Client: The target is a hemerythrin domain-containing protein from Betaproteobacteria, and the binder is a nanobody.

Target: MKRSFPLIQLSREHHTALVLAKRAGTCVGDAAASAALLSRINSEYAPDLLAHFATEERELPGVVAPIAPSLILRLFNEHSQLRAFLARIHAGDVTALQPFGELLAAHVRFEERELFPCFETTSNN
Starting nanobody: QVKLEESGGGSVQTGGSLRLTCAASGRTSSIVFMGWFRQAPGKEREFVSGIIWSDGDTGYADSVKGRFTISRDNAKNTVDLQMNSLKPEDTAIYYCAAIVPIISRGTPKGYFYWGQGTQVTVSS

Computed backbone of the complex, before any changes:
Amino acid sequence: MKRSFPLIQLSREHHTALVLAKRAGTCVGDAAASAALLSRINSEYAPDLLAHFATEERELPGVVAPIAPSLILRLFNEHSQLRAFLARIHAGDVTALQPFGELLAAHVRFEERELFPCFETTSNN
Amino acid sequence: QVKLEESGGGSVQTGGSLRLTCAASGRTSSIVFMGWFRQAPGKEREFVSGIIWSDGDTGYADSVKGRFTISRDNAKNTVDLQMNSLKPEDTAIYYCAAIVPIISRGTPKGYFYWGQGTQVTVSS
């Protein structure tokens, strides 16, 4: 789905997040692949993901909460769970990779299919 | 502007209960959300629970569902967090937060207001 400004950059970052989510699911049962992915998440992906969550938490609630506040509660809840998975990954817990990837993919779909359209509809009106 | 003041923190043993209260004062008529976040030492601040002012819908972090209950008093602009079956993992500074939309260039923007925090300590 093509996004209007200011969501364009956030939606581009979602493409990277979906690739990461898929990799996290495909490394199950492969100890070397799991260790390599965990290291890449900690050094490369986690800082960008945390910044992405912070940007969404700063920019979206004021537009969305007056109209569809349940979407903002879900945003906070799923970001809390994703941050907890990232903390486990930071501590070296490879078993967090699969549930992290599953939630990350579902969260990106929630944002692209429900949250961002609500933001765009409210902003255009 | 909005000011938030937390109370009710303290120390309790595992399995115990505490009740936190947050009182909002100032320009409170536009509050759309109030809730609780917590921060343990060395960790990021995390969402605990929130309540939507317009319809009273509530949300909970997965780690606290079934143990914590948020409630509000619209007339007093307060929210309470009843915390039952407390665990050592619940030890943190608990912050009250409120979202007040502010229109900028015709588009509302959310602004968070934060309390100073109240310590909750759960011992084994």

Everything said here about structure and binding is a computed prediction; no assay stands behind it. Residues are numbered sequentially along each chain shown. Trial 1 takes the starting design as the incumbent and makes one mutation in CDR3, Lys109Arg. How does it fare?

Consultant: It is predicted to be harmless, leaving affinity about where it was, so the starting design remains the incumbent. The nanobody's Lys109 only grazes the target's Gly62. Arg109 touches Glu59, Gly62 and Val63, all lightly. Both side chains are long and positively charged, which probably explains why so little changes.

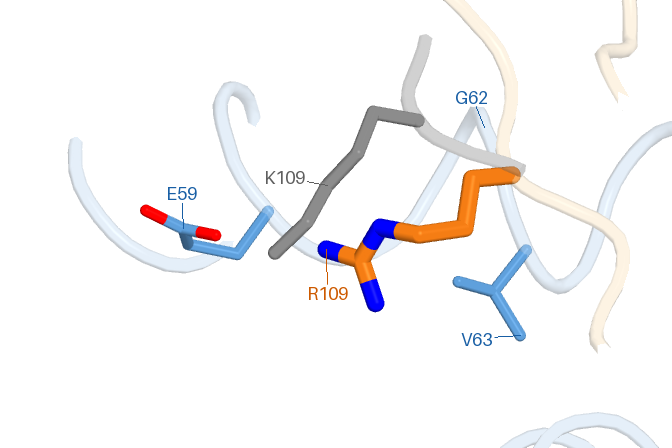
Lys109Arg in close-up, with the old side chain gray, the new one orange, and the target's Glu59, Gly62 and Val63 blue. Each close-up shows one of several predicted models, with close polar atoms joined by dashes; the discussion ignores those that don't recur across predictions.

Client: Trial 2 moves to CDR2 of the same incumbent, with Ser54Phe. What does a large aromatic do there?

Consultant: The predicted effect is negative, and the mutation is not carried forward. Ser54 makes a slight contact with the target's Pro69, and Phe54 has no lasting contact with the target at all. The added bulk is probably hard to accommodate here, even with a nonpolar residue nearby.

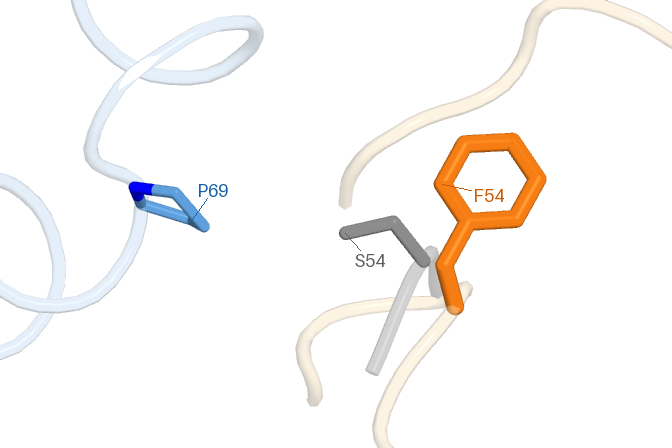
Ser54Phe in close-up, with the target's Pro69.

Client: Trial 3 returns to CDR3 and makes Phe112Pro on the starting design. Can proline stand in for phenylalanine?

Consultant: Not according to the model: the variant is expected to be a weaker binder, and the incumbent stays. Phe112 packs against the target's Phe76, one aromatic ring against another. With Pro112 the model finds no placement it can trust, so the new contacts are unknown. Proline is much smaller, and probably cannot fill the space that phenylalanine does.

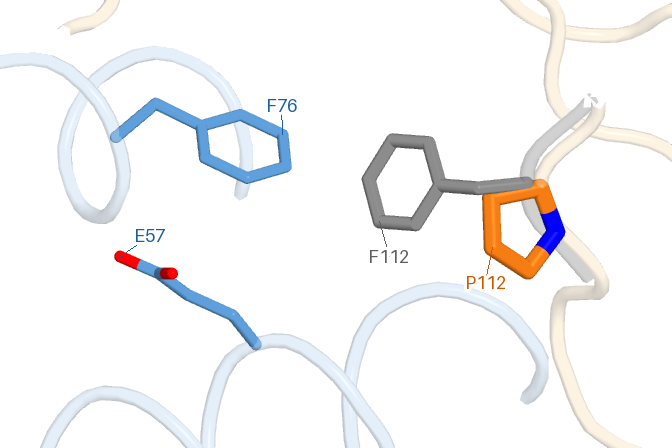
Phe112Pro, laid onto the earlier design's pose, with the target's Glu57 and Phe76.

Client: Trial 4 joins two CDR2 mutations, Ile52Glu + Gly59Ser, again on the starting design. What is the forecast?

Consultant: The pair is predicted to be very harmful, and it is dropped. In the incumbent, Ile52 packs on the target's Pro69 and Leu73, while Gly59 lightly touches Leu73. The variant's own pose is too uncertain to read. A negative charge facing two nonpolar residues is a likely reason for the drop, but the two mutations came together, so the share of each is unknown.

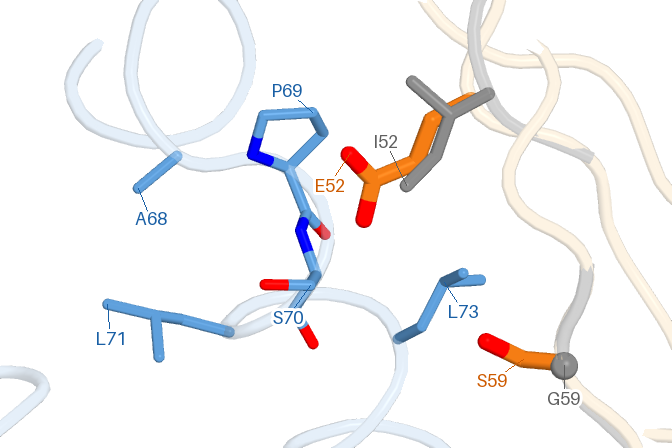
Ile52Glu + Gly59Ser, laid onto the earlier design's pose, with the target's Ala68, Pro69, Ser70, Leu71 and Leu73.

Client: Trial 5 is another CDR2 pair on the same incumbent, Ser54Tyr + Gly59Asp. Does it go any differently?

Consultant: Predicted affinity is lower, though the fall is smaller than in trial 4. The starting design holds its place. Ser54 and Gly59 make only light contacts, with the target's Pro69 and Leu73 respectively, and the variant again has no dependable pose. Tyr54 is bulky, as Phe54 was, and Asp59 brings a charge close to a nonpolar leucine. Either could be to blame, and this trial cannot separate them.

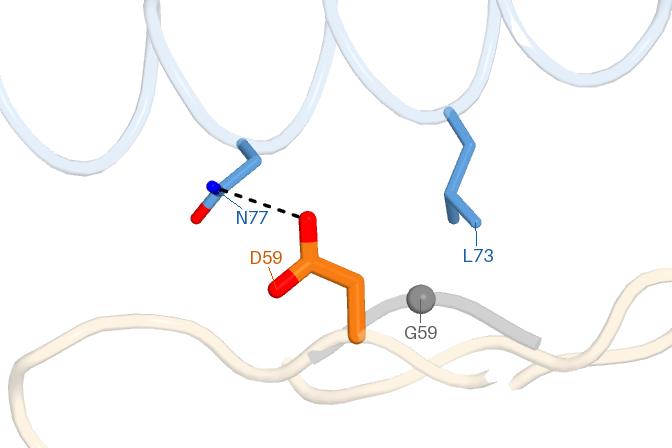
Gly59Asp, one of the two mutations in this trial, with the target's Leu73 and Asn77.

Client: Trial 6 changes two CDR3 positions of the starting design, Gly110Asp + Phe112Trp. How does the pair do?

Consultant: It is expected to reduce affinity, so neither mutation is kept. Gly110 lies lightly against the target's Gly62, and Phe112 packs on Phe76. Where the new side chains go is not predicted with confidence. Trp112 is still aromatic, so it might have kept some of that packing, but the pair alone cannot show whether it helps or hurts.

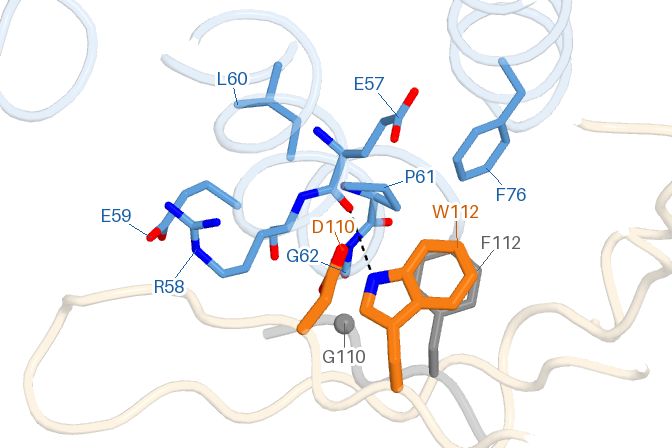
Gly110Asp + Phe112Trp, with the target's Glu57, Arg58, Glu59, Leu60, Pro61, Gly62 and Phe76.

Client: Trial 7 tests one half of that pair alone, Gly110Asp, on the starting design. What happens?

Consultant: The predicted effect is strongly negative, and the incumbent is unchanged. Gly110Asp is therefore enough to do harm without any change at position 112. Glycine has no side chain, and it sits beside another glycine, the target's Gly62. There is probably little room for anything larger, though the variant's pose is too unsure to confirm it.

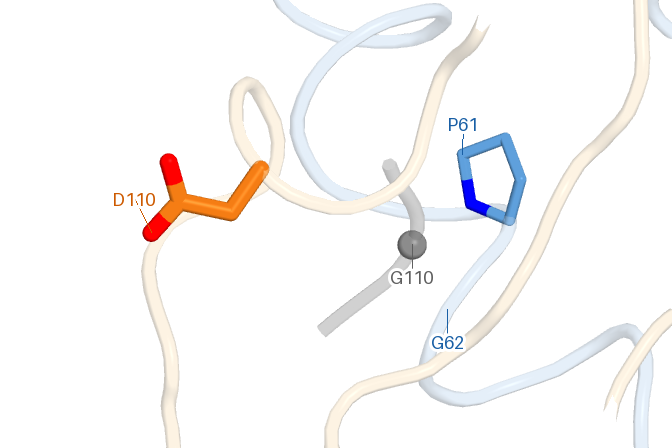
Gly110Asp, laid onto the earlier design's pose, with the target's Pro61 and Gly62.

Client: Trial 8 stays in CDR3 of the starting design with Ile99Arg. Is a positive charge tolerated there?

Consultant: It is predicted to be very harmful, and the mutation is rejected. Ile99 makes light contacts with the target's Pro61 and Phe76, both nonpolar. No trustworthy position emerges for Arg99. A long, charged side chain is probably a poor match for such greasy surroundings.

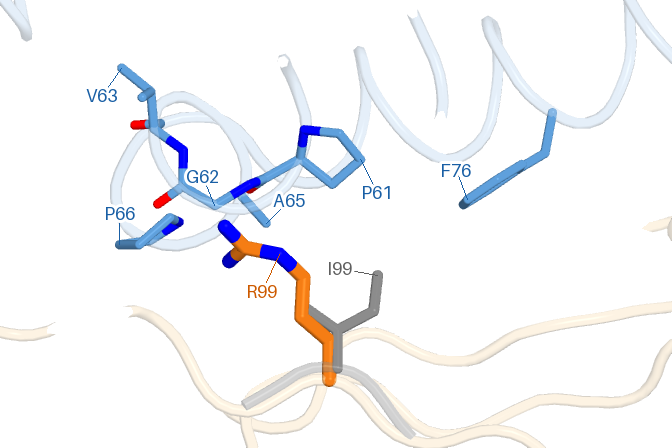
Ile99Arg, laid onto the earlier design's pose, with the target's Pro61, Gly62, Val63, Ala65, Pro66 and Phe76.

Client: Trial 9 returns to CDR2 of the starting design with Ser54Trp + Thr58Ile. Does this pair find more to hold?

Consultant: It does, yet it is still expected to be a weaker binder, and the incumbent survives. Trp54 packs on the target's Pro69, which Ser54 only brushed. Ile58 keeps the light touch on Leu73 that Thr58 had. Elsewhere in the nanobody, Asp57 now packs on Leu73 and Ile99 on Ala65. These contacts do not explain the loss; they show that extra packing need not mean higher predicted affinity.

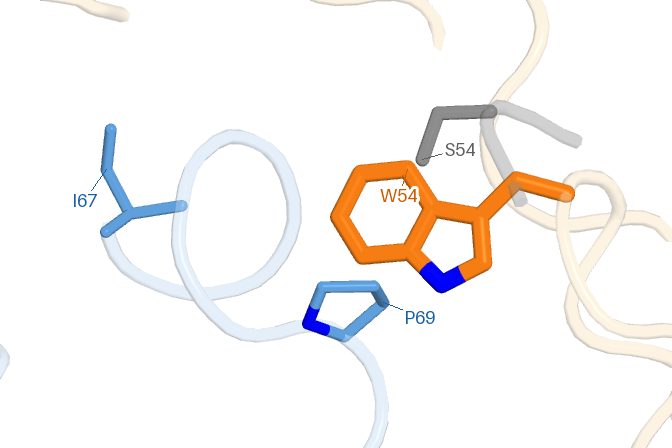
Ser54Trp, one of the two mutations in this trial, with the target's Ile67 and Pro69.

Client: Trial 10 turns to CDR1 with Phe33Tyr on the starting design. That adds a single hydroxyl group. Does it matter?

Consultant: It matters a great deal in the prediction: affinity is expected to be far lower, and Phe33 stays. Phe33 packs on the target's Phe76. Tyrosine keeps the ring, so the added polar group is the likely culprit against such a nonpolar partner. The model is not sure where Tyr33 sits.

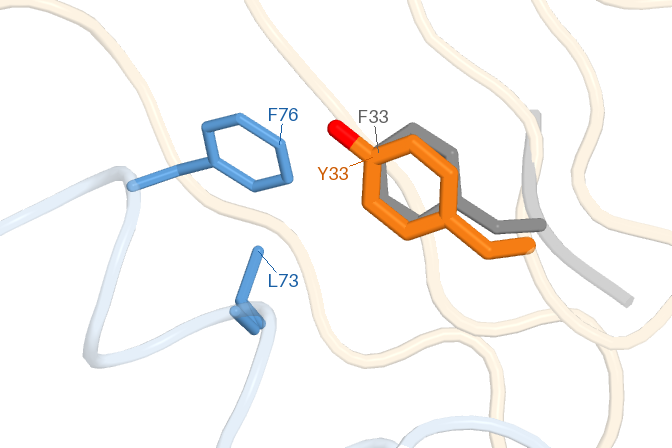
Phe33Tyr in close-up, with the target's Leu73 and Phe76.

Client: Trial 11 joins two CDR3 mutations on the starting design, Pro108Gly + Phe112Met. What is predicted?

Consultant: The pair is predicted to be helpful, and the design carrying both becomes the incumbent. Phe112 packed on the target's Phe76, whereas Met112 packs on Pro61. Pro108 lightly touched Val63, and Gly108 lightly touches Pro66. Methionine is long, flexible and nonpolar, which probably suits it to the new partner. Neither mutation was tried alone, so the credit stays shared.

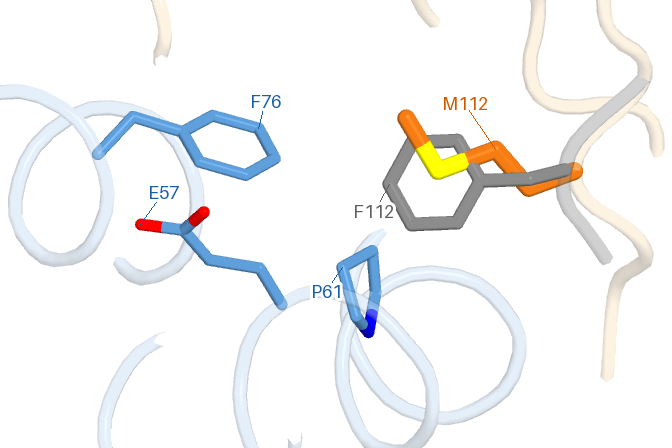
Phe112Met, with the old binder laid onto the new pose and the target's Glu57, Pro61 and Phe76.

Client: With Gly108 and Met112 in place, trial 12 makes Tyr111Phe, also in CDR3. Is the hydroxyl needed here?

Consultant: Apparently not: predicted affinity is about the same, and the incumbent keeps Tyr111. Both tyrosine and phenylalanine make only a faint contact with the target's Gly62. The hydroxyl probably contributes little at this position.

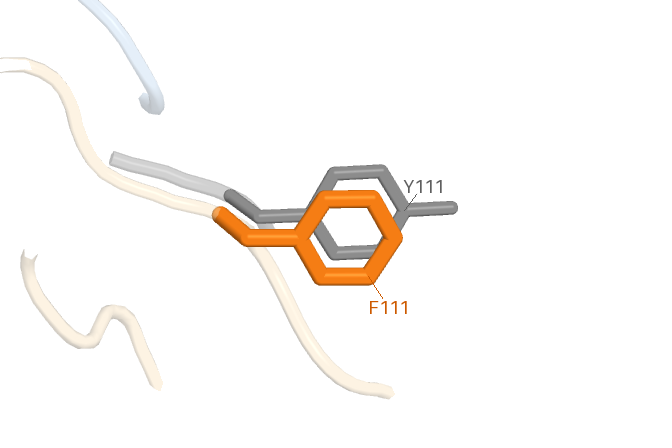
Tyr111Phe in close-up; no target residue is close enough to be drawn.

Client: Trial 13 makes Gly110Met on the incumbent from trial 11. Does an uncharged side chain do better than aspartate did?

Consultant: No, it too is predicted to be very harmful, and it is discarded. In this incumbent, the backbone of Gly110 hydrogen-bonds to the backbone of the target's Gly62. The model gives Met110 no reliable pose. Since methionine carries no charge, size is the likelier problem at this position.

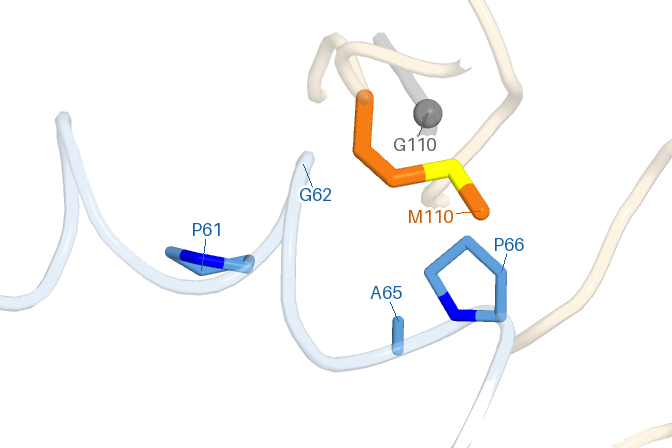
Gly110Met in close-up, with the target's Pro61, Gly62, Ala65 and Pro66.

Client: Trial 14 makes Pro101Glu, again in CDR3 of that incumbent. A nonpolar residue gives way to a charged one. What follows?

Consultant: It is expected to enhance affinity, and the design with Glu101, Gly108 and Met112 is the new incumbent. Pro101 packs on the target's Pro66, and so does Glu101. The contact looks the same before and after, so it does not explain the gain.

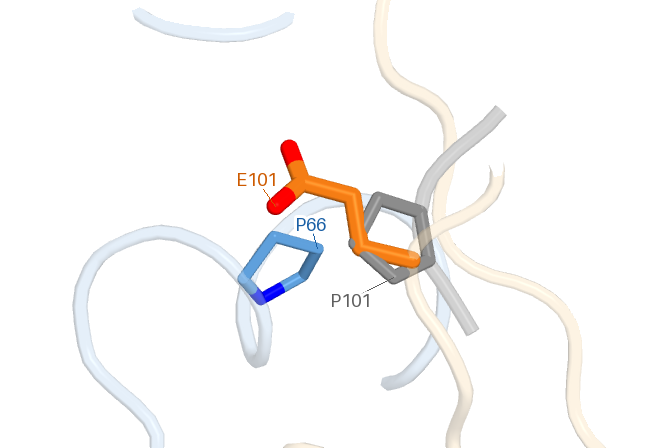
Pro101Glu in close-up, with the target's Pro66.

Client: Trial 15 goes back to CDR1 and makes Phe33Ala on the newest incumbent. What does a small side chain do?

Consultant: The variant is expected to be a much weaker binder, and Phe33 is retained. Phe33 packs on the target's Phe76, but Ala33 holds no steady contact. Met112 now packs on Phe76, while Ile99 gives up its packing on Pro61. Alanine is probably too small to do phenylalanine's work, and the new methionine contact does not make up for it.

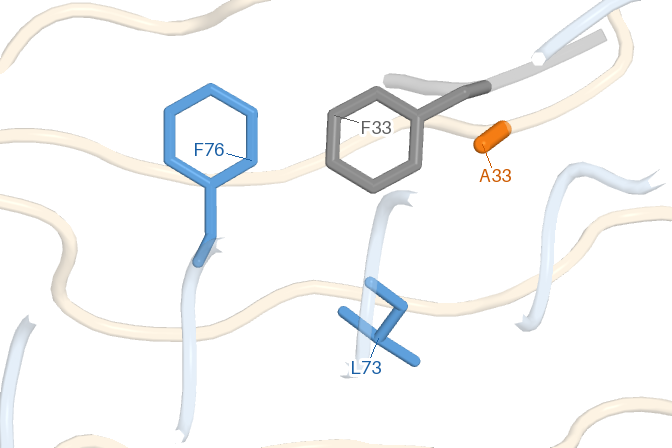
Phe33Ala in close-up, with the target's Leu73 and Phe76.

Client: Trial 16 makes Phe33Ile + Gly110Leu on the same incumbent. Do two nonpolar replacements fare better?

Consultant: They do not; the predicted effect is strongly negative, and both are dropped. Phe33 packs on the target's Phe76, and the backbone of Gly110 bonds to that of Gly62. The variant's pose is uncertain. Leucine puts bulk where glycine had none, a likely cause of harm, but the effect of Ile33 cannot be separated from it.

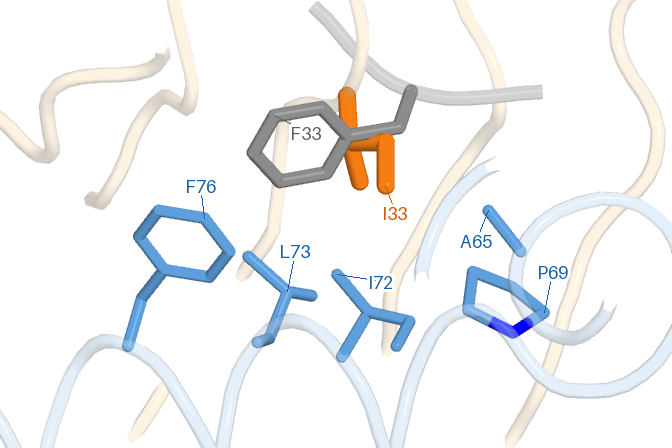
Phe33Ile, one of the two mutations in this trial, with the target's Ala65, Pro69, Ile72, Leu73 and Phe76.

Client: Trial 17 makes Phe33Thr + Ile52Leu, still on the design from trial 14. How does it come out?

Consultant: Predicted affinity is far lower, and the incumbent stands. Phe33 packs on the target's Phe76, and Ile52 on Pro69, Ser70 and Leu73. No dependable pose is available for the pair. Threonine is smaller and more polar than phenylalanine, so it is a probable source of harm; whether Leu52 would be acceptable alone is unknown.

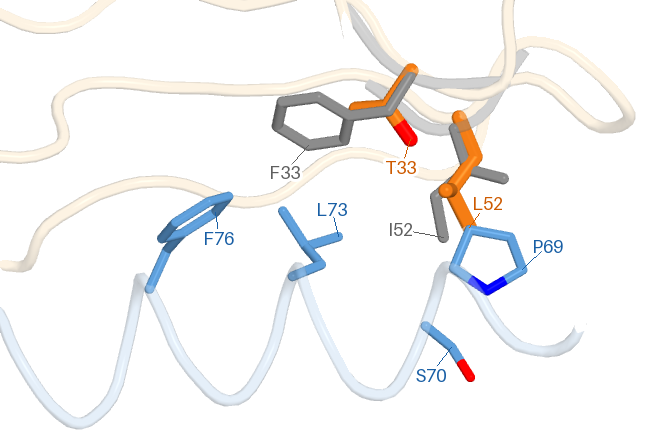
Phe33Thr + Ile52Leu, laid onto the earlier design's pose, with the target's Pro69, Ser70, Leu73 and Phe76.

Client: That was the last trial. Which design is the overall best?

Consultant: It is the incumbent from trial 14, the starting nanobody with Pro101Glu, Pro108Gly and Phe112Met. It is expected to be a far stronger binder than the start, and its modelled interface is held with moderate confidence.

Final nanobody: QVKLEESGGGSVQTGGSLRLTCAASGRTSSIVFMGWFRQAPGKEREFVSGIIWSDGDTGYADSVKGRFTISRDNAKNTVDLQMNSLKPEDTAIYYCAAIVEIISRGTGKGYMYWGQGTQVTVSS

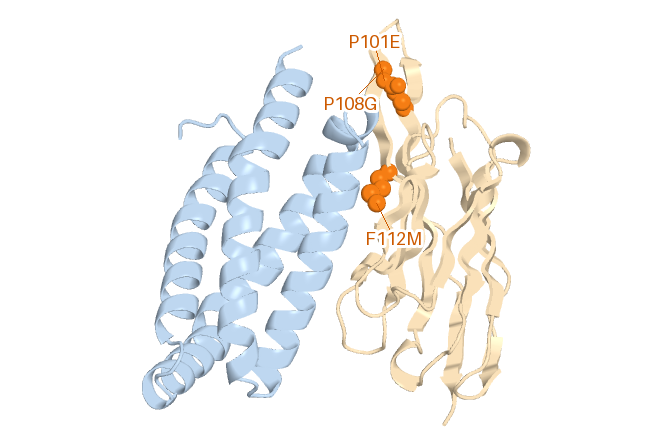
The whole final complex, with the target pale blue, the nanobody pale orange, and the side chains that differ from the start as orange spheres.

Client: What, then, does this target want from a binder?

Consultant: The predictions favor a nonpolar surface built around the target's Phe76. Phe33, Phe37 and Phe47 of the nanobody all pack there. Position 33 looks the strictest: tyrosine and alanine each fail alone, and isoleucine and threonine fail in pairs, so phenylalanine is the one to keep.

Ile52 packs on Pro69, Ser70 and Leu73, and Ile99 on Pro61 and Ala65. Both spots seem to want nonpolar side chains. Arginine at 99 is predicted to be very harmful; glutamate at 52 was tried only alongside another mutation, so the case there is weaker.

Position 110 should stay glycine, whose backbone bonds to Gly62. Aspartate and methionine each do great harm in the predictions. At 112, methionine is favored, though only together with Gly108. At 101, glutamate is favored for reasons the contacts do not reveal, so charge is not always unwelcome near nonpolar residues.

Large aromatics at 54 are best avoided: phenylalanine fails alone, and tyrosine and tryptophan fail in pairs. Positions 109 and 111 tolerate the one close substitution tried at each. Toward the edge, Glu44 forms a salt bridge with the target's Arg83, and Asp62 packs on Gln81. Neither was varied, so keeping them is a cautious choice, not a tested one.